Target, the Rieske domain of the carnitine monooxygenase oxygenase subunit from Acinetobacter baumannii: WICVAHSSELAQPNDYITRKVIGENIVIIRGKDSVLRAFYNVCPHRGHELLSGSGKAKNVITCPYHAWTFKLDGSLALARNCDHVESFDKENSSMVPLKVEEYAGFLFI

Starting minibinder, 69 residues: GLSAAEDRRIMSYFMQLNGYIEKVEYRGRPLSKADVADVRSLKRNVKREFPEPRELDRIVERQVRRILA

Co-folded model of the target and the binder:
Amino acid sequence: WICVAHSSELAQPNDYITRKVIGENIVIIRGKDSVLRAFYNVCPHRGHELLSGSGKAKNVITCPYHAWTFKLDGSLALARNCDHVESFDKENSSMVPLKVEEYAGFLFI
Amino acid sequence: GLSAAEDRRIMSYFMQLNGYIEKVEYRGRPLSKADVADVRSLKRNVKREFPEPRELDRIVERQVRRILA
């Protein structure tokens, strides 16, 4: 387990932070359900960074490169121009999750 | 619980430990004698700042063992 943040940085629904932790670019988001979720901060389509800095996420995350759109639970909501991709698997095209746990107010992945 | 100032101090200790973990495990570089002393000092400081027995002591101990091995 690697400490990445304190829970006070993600106090409210839709709060997010991004961190480079041990060579990995990660994002941590508190959902509307108040559940903390962590992901690699990389669009699974072409590897573009999804979020920058910290702040309040909208209810979806839109990749700036090809506008692939993800729900805050990491699932793919919209993928433009995939009608012709025969090997496209929507369920395997989600954001890549990381386990996150909280101990004494500190967050670990 | 911990005060806000204590949380910031402990967070700083973890961030410093992460730097040493990155150096050893991801960059493949050895720790200097000064680095080893710093890691041991950070371990003591984190243990001192947690007033109750918790899983955090096990996490820190495991991290330190990994990078000092």

The site is largely hydrophobic. It includes target strand residues I2, C3, A5, H6, Y103, F106 and F108, along with loop residues W1, I22, G23 and A104. Binder helix 1 runs across it, with D7, I10 and M11 around target F106, F14 against target C3 and F108, and I21, E22 and Y26 around target I22. Binder N18 hydrogen-bonds to the backbone of target C3. From helix 3, binder E55, L56 and I59 cover target W1, Y103, A104 and F108.

Structures and outcomes alike are computed, not measured, with each effect reflecting how a structure prediction model scores the interface. Every candidate is built on and compared with the template, the best design so far.

Candidate 1 combines F14H, I21W and F50R, and the modelled interface deteriorates sharply. In the template, binder F14 rests on target C3 and F108, binder I21 on target I2 and I22, and binder F50 grazes target A104 from a loop. The candidate has no reliable placement on the target. Polar groups replacing two phenyl rings, or the bulk of tryptophan, could each be responsible.

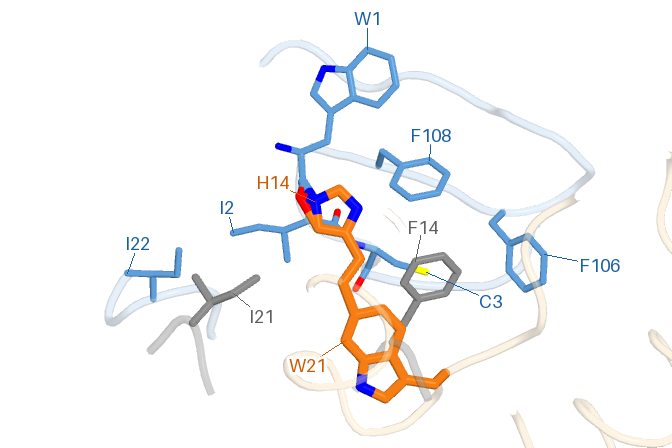
F14H and I21W near target I2, C3, I22 and F108, with old side chains gray, new ones orange and target residues blue. Throughout, dashed lines are the polar contacts of just the one model drawn; the discussion ignores those that don't recur across predictions.

With M11V, Y26I and I59F, candidate 2 underperforms in silico. Binder M11 originally reaches target C3, A5, H6 and F106, while binder Y26 meets target I22 and binder I59 meets target W1 and F108. The new arrangement is too uncertain to read. A short, branched valine may fail to span the patch that methionine covers, although its effect is not isolated.

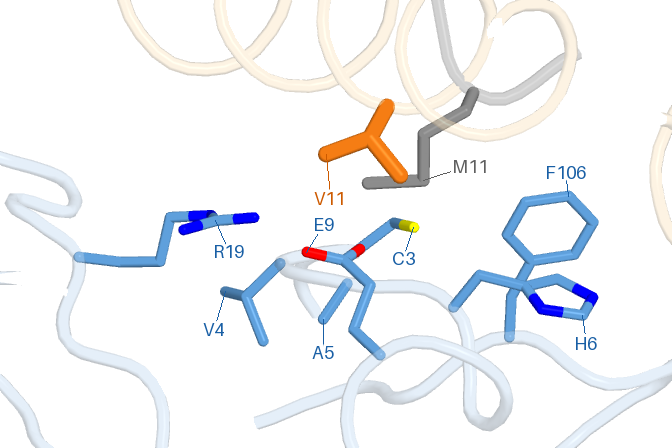
M11V among target C3, A5, H6 and F106.

Candidate 3 carries M15Y alone and is inferior by the score. The helix 1 methionine lies against target V4, whereas the tyrosine version cannot be placed with confidence. A rigid aromatic ring may be harder to accommodate here than a flexible aliphatic chain.

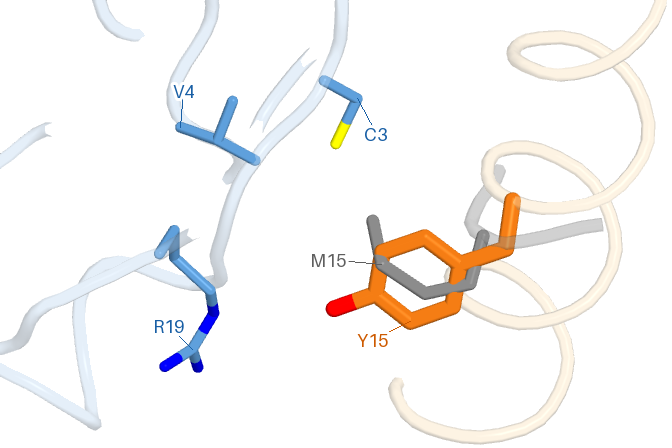
M15Y beside target C3, V4 and R19.

Candidate 4 joins M15Y with I10M and E22T, and computed binding goes down slightly. In the template, binder I10, M15 and E22 touch target F106, V4 and I22, respectively. The loss is smaller than with M15Y alone, so the added substitutions may compensate a little, but there is no trustworthy pose to show how.

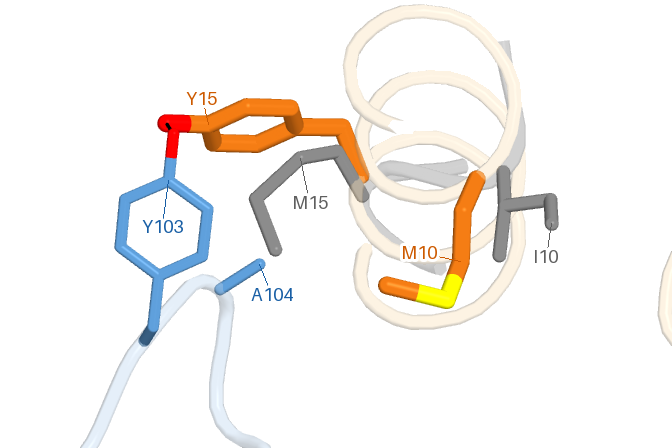
M15Y and I10M with target Y103 and A104, the old binder overlaid on the new pose.

Candidate 5 makes the single substitution I21L, and the modelled interface improves. Leucine contacts target I2 and I22 just as isoleucine does, while binder Q63 loses a hydrogen bond to the backbone of target W1. The contacts alone do not explain the gain. Moving the branch point outward may fit the two target isoleucines better, and leucine generally favors a helix more. This candidate becomes the template.

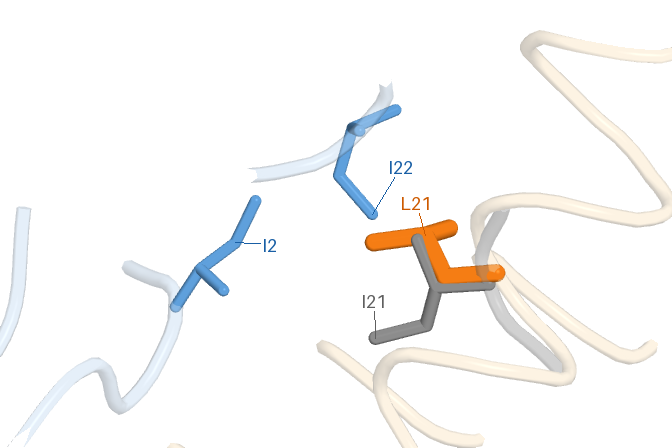
I21L against target I2 and I22.

I10V, Y26Q and L56E, in candidate 6, are predicted to destabilize the complex greatly. The template has binder I10 on target F106, binder Y26 on target I22 and G23, and binder L56 on target Y103 and F108. No dependable pose emerges for the candidate. A carboxylate facing aromatic rings is a plausible cost, as is the shorter reach of valine, but these cannot be separated.

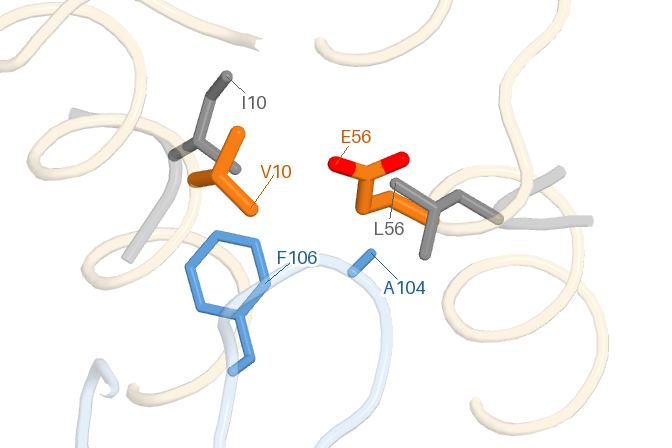
L56E and I10V with target A104 and F106, the old binder superposed on the new pose.

Candidate 7 introduces M15L, Y26V and I59V, and computed binding stays about level. Binder L15 gives up target C3 and V4 and only brushes target R19. Binder V26 keeps target I22 but not G23, and binder V59 keeps target W1 and F108 but not Y103. Binder M11 picks up target V4, which may offset some of the lost packing. The template is unchanged.

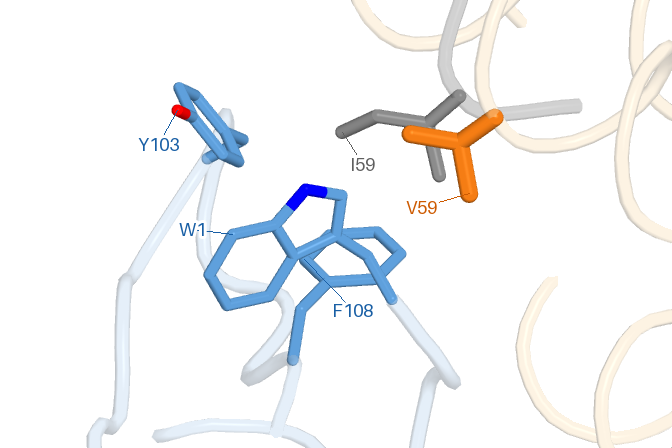
I59V facing target W1, Y103 and F108.

Candidate 8, with D7T, E22D and Y26N, outperforms the template in silico. Binder D7 hydrogen-bonds to target H6; threonine drops that bond but lies against both target H6 and F106, where its methyl group may suit the rings better than a charge does. The shorter binder D22 and N26 both still reach target I22, though position 26 leaves target G23. No one substitution can be credited, and all three are carried forward.

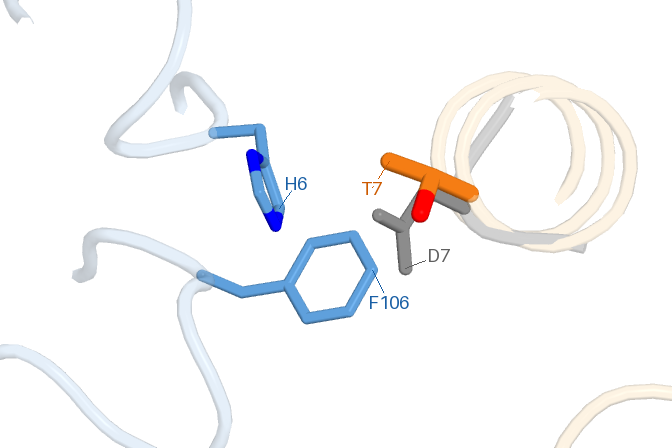
D7T next to target H6 and F106.

Candidate 9 brings V36I, V46L and P53E, and computed binding goes up. Binder positions 36 and 46, in helix 2, have no persistent target contact before or after, and loop position 53 touches target A104 as either residue. Elsewhere, binder N26 gains a hydrogen bond to the backbone of target I22, and binder L56 gains contact with target Y103. Changes in internal packing or loop shape may seat the helices better. This is the new template.

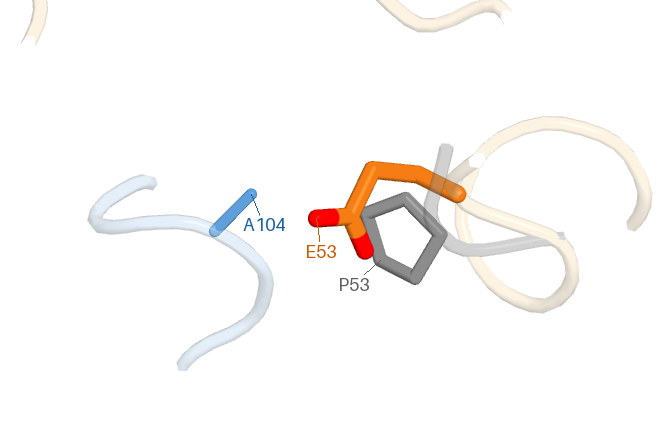
P53E beside target A104.

D35E, P51A and R54K leave candidate 10 about equal to the template by the score. These binder positions lie in helix 2, a loop and helix 3, and none engages the target steadily in either form. Charges are preserved too, which fits the flat result, although binder D22 slips off target I22. The substitutions are not kept.

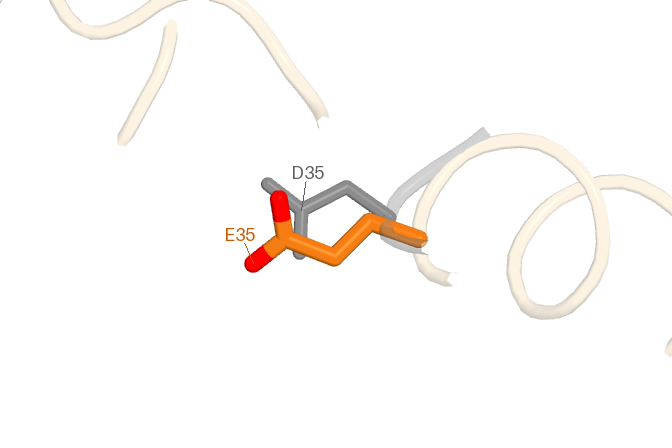
D35E, with no target residue near enough to draw.

In candidate 11, D22W is predicted to destabilize the complex. Tryptophan retains the aspartate's contact with target I22 and adds G23. Binder L56 also gains target A104 and F106, and binder Q63 recovers its backbone hydrogen bond to target W1, while binder M15 leaves target V4. These contacts do not readily explain the decline, but they show that touching more of the target need not improve the prediction.

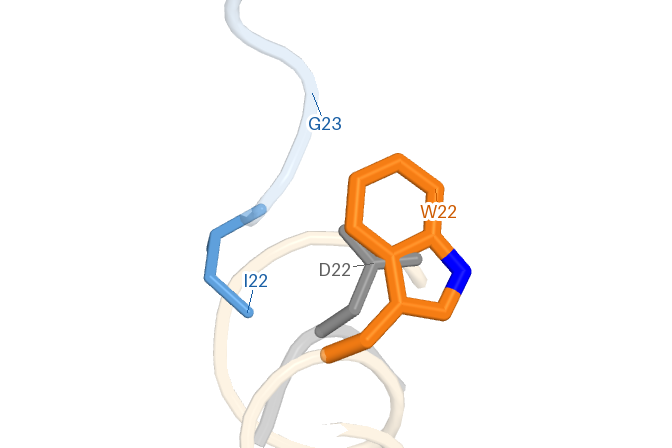
D22W alongside target I22 and G23.

Candidate 12 contains M15D, L21V and D22E, and the modelled interface deteriorates. Binder D15 loses target V4, binder V21 only skims target I2 and I22, and binder E22 hardly reaches target I22. The hydrogen bond from binder N26 also disappears. Valine is probably too short to fill the space leucine occupies, though the new charge at position 15 may contribute.

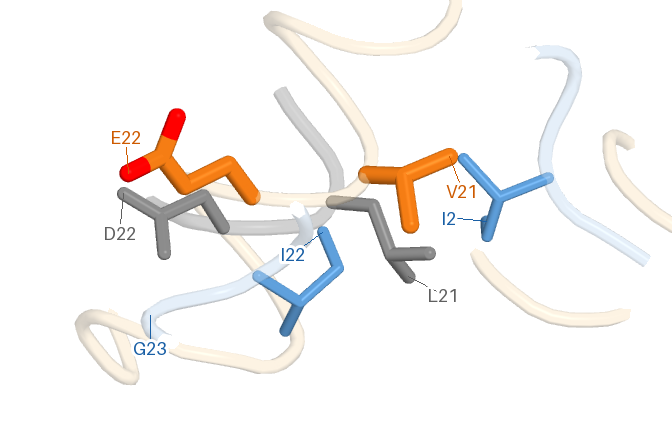
L21V and D22E near target I2, I22 and G23.

Candidate 13 has only F50T and underperforms in silico. In the current template, this loop phenylalanine leans on target F106; threonine makes no lasting target contact. Binder E52 and L56 gain target A104, but binder L56 leaves target Y103, binder M15 leaves target V4, and binder N26 loses its hydrogen bond. A sizeable nonpolar side chain at position 50 may both cover target F106 and help position the helices.

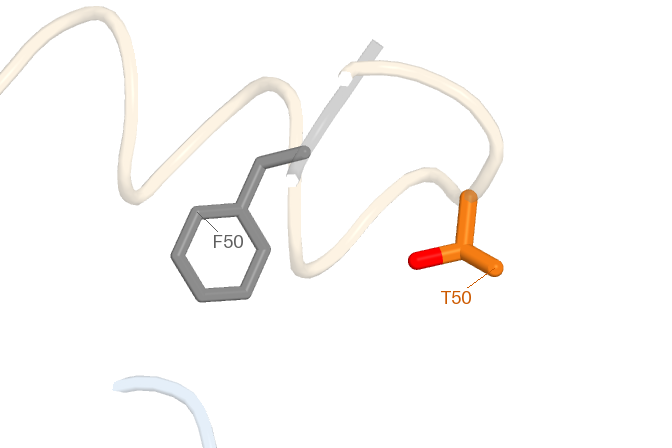
F50T, with the old binder laid over the new pose and no target residue close enough to show.

For candidate 14, with T7Q, M11F and F50Y, computed binding goes down. Binder Q7 holds target H6 but loses F106, and binder F11 trades target H6 for V4. Binder Y50 stays on target F106 and adds a hydrogen bond to the backbone of target A104, which is not enough to rescue the set. Binder M15 and D22 lose packing and binder N26 its hydrogen bond, suggesting that helix 1 shifts, perhaps to accommodate the ring at position 11.

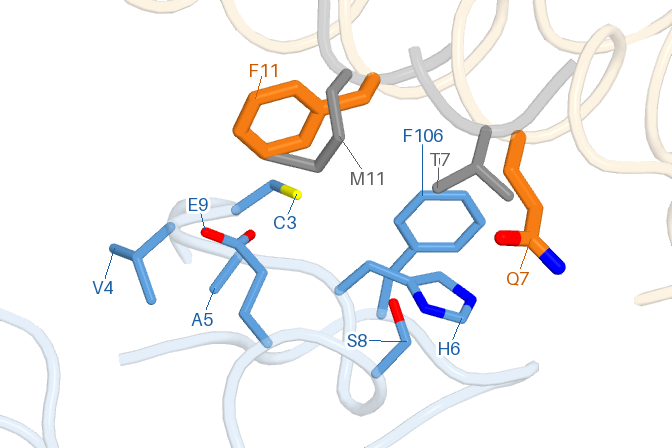
M11F and T7Q among target C3, V4, A5, H6 and F106.

Candidate 15 carries N26Y, E55Y and L56K, and performs about as well as the template in silico. Binder Y26 exchanges the backbone hydrogen bond for packing across target I22 and G23, and binder Y55 remains on target Y103. Binder K56 abandons the leucine's contacts with target Y103 and F108, but binder F50 now reaches both rings. That replacement may be why a charge at position 56 is tolerated in this set. The template stands.

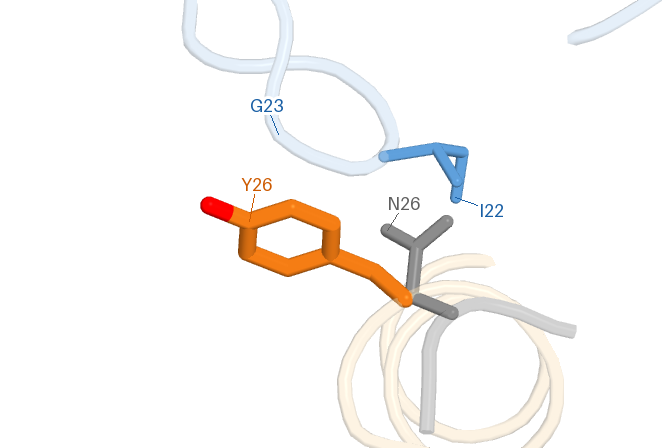
N26Y by target I22 and G23.

F14I, F50L and I59M, in candidate 16, make little difference to computed binding. Binder I14 keeps target C3 and switches from target F108 to F106, which binder L50 also still touches. Binder M59 retains target F108 but loses W1 and Y103, and binder D22 gains a hydrogen bond to the backbone of target G23. All three replacements are hydrophobic, which may let the interface repack at little cost. None is retained.

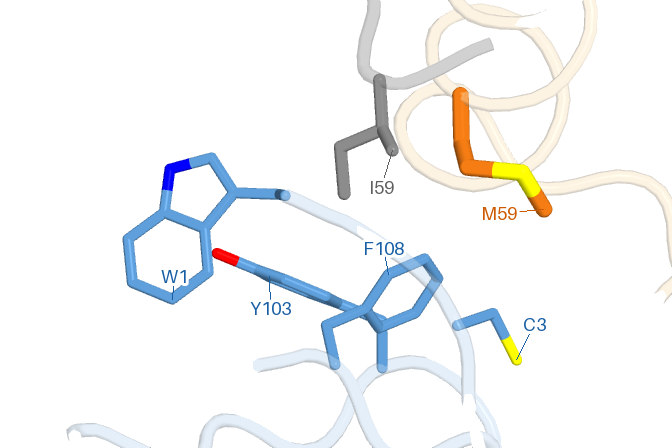
I59M with target W1, C3, Y103 and F108.

Candidate 17 makes M11W alone and is far inferior by the score. Like phenylalanine, tryptophan keeps target C3, A5 and F106 but exchanges target H6 for V4. Binder L2, M15 and D22 lose their contacts with target F106, V4 and I22, respectively. The large, rigid ring probably cannot follow the surface as methionine does, disturbing the fit along helix 1.

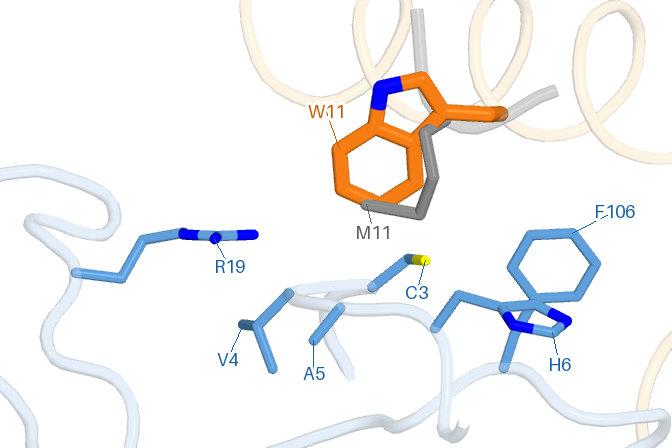
M11W amid target C3, V4, A5, H6 and F106.

With Q63L in candidate 18, the modelled interface improves. The helix 3 glutamine makes only glancing contact with target W1 and I2, and leucine just brushes target W1, while binder D22 comes away from target I22. The contacts offer no clear reason for the gain, though a nonpolar, helix-favoring residue may suit the edge of this hydrophobic patch. The substitution is kept.

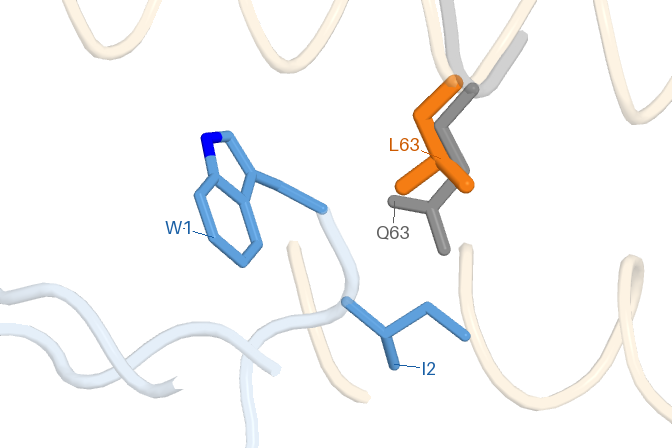
Q63L near target W1 and I2.

Candidate 18 is the best design overall, carrying D7T, I21L, E22D, Y26N, V36I, V46L, P53E and Q63L. It is far superior to the starting design by the score, and its interface is predicted with moderate confidence.

Final sequence: GLSAAETRRIMSYFMQLNGYLDKVENRGRPLSKADIADVRSLKRNLKREFPEERELDRIVERLVRRILA

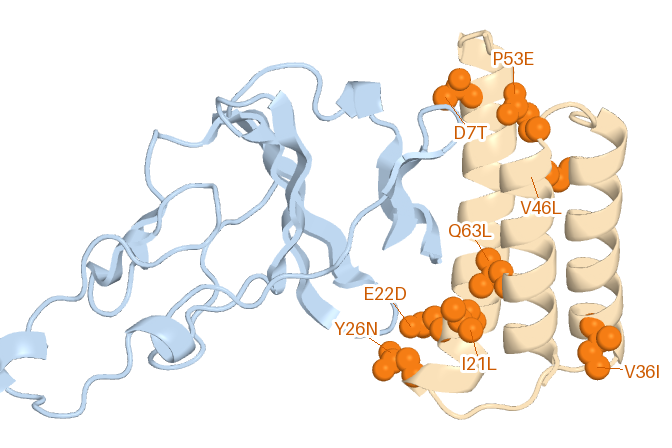
The whole final complex, with the target pale blue, the binder pale orange and side chains that differ from the start as orange spheres.

For this target, the predictions favor a hydrophobic face with closely matched side-chain shapes. On helix 1, they favor flexible methionine at binder position 11, spanning target C3, A5, H6 and F106, and leucine at 21, against target I2 and I22. Binder I10 and F14 extend this face over target C3, F106 and F108, while binder L56 and I59 cover the aromatic group of target W1, Y103, F106 and F108. Other hydrophobic residues are tolerated at binder positions 14 and 59 in the combinations tried. Binder position 50 fares best with a substantial nonpolar side chain, and 63 does better with leucine than glutamine.

Around that face, the predictions favor the small polar binder residues T7, D22 and N26 as a group, and likewise I36, L46 and E53 as a group. Binder N18 hydrogen-bonds to the backbone of target C3 in both the starting and final designs, but is never varied. Single substitutions argue against tryptophan at binder positions 11 or 22, tyrosine at 15 and threonine at 50. Combined substitutions cast less certain doubt on valine or phenylalanine at 11, histidine at 14, valine or tryptophan at 21, and glutamate at 56.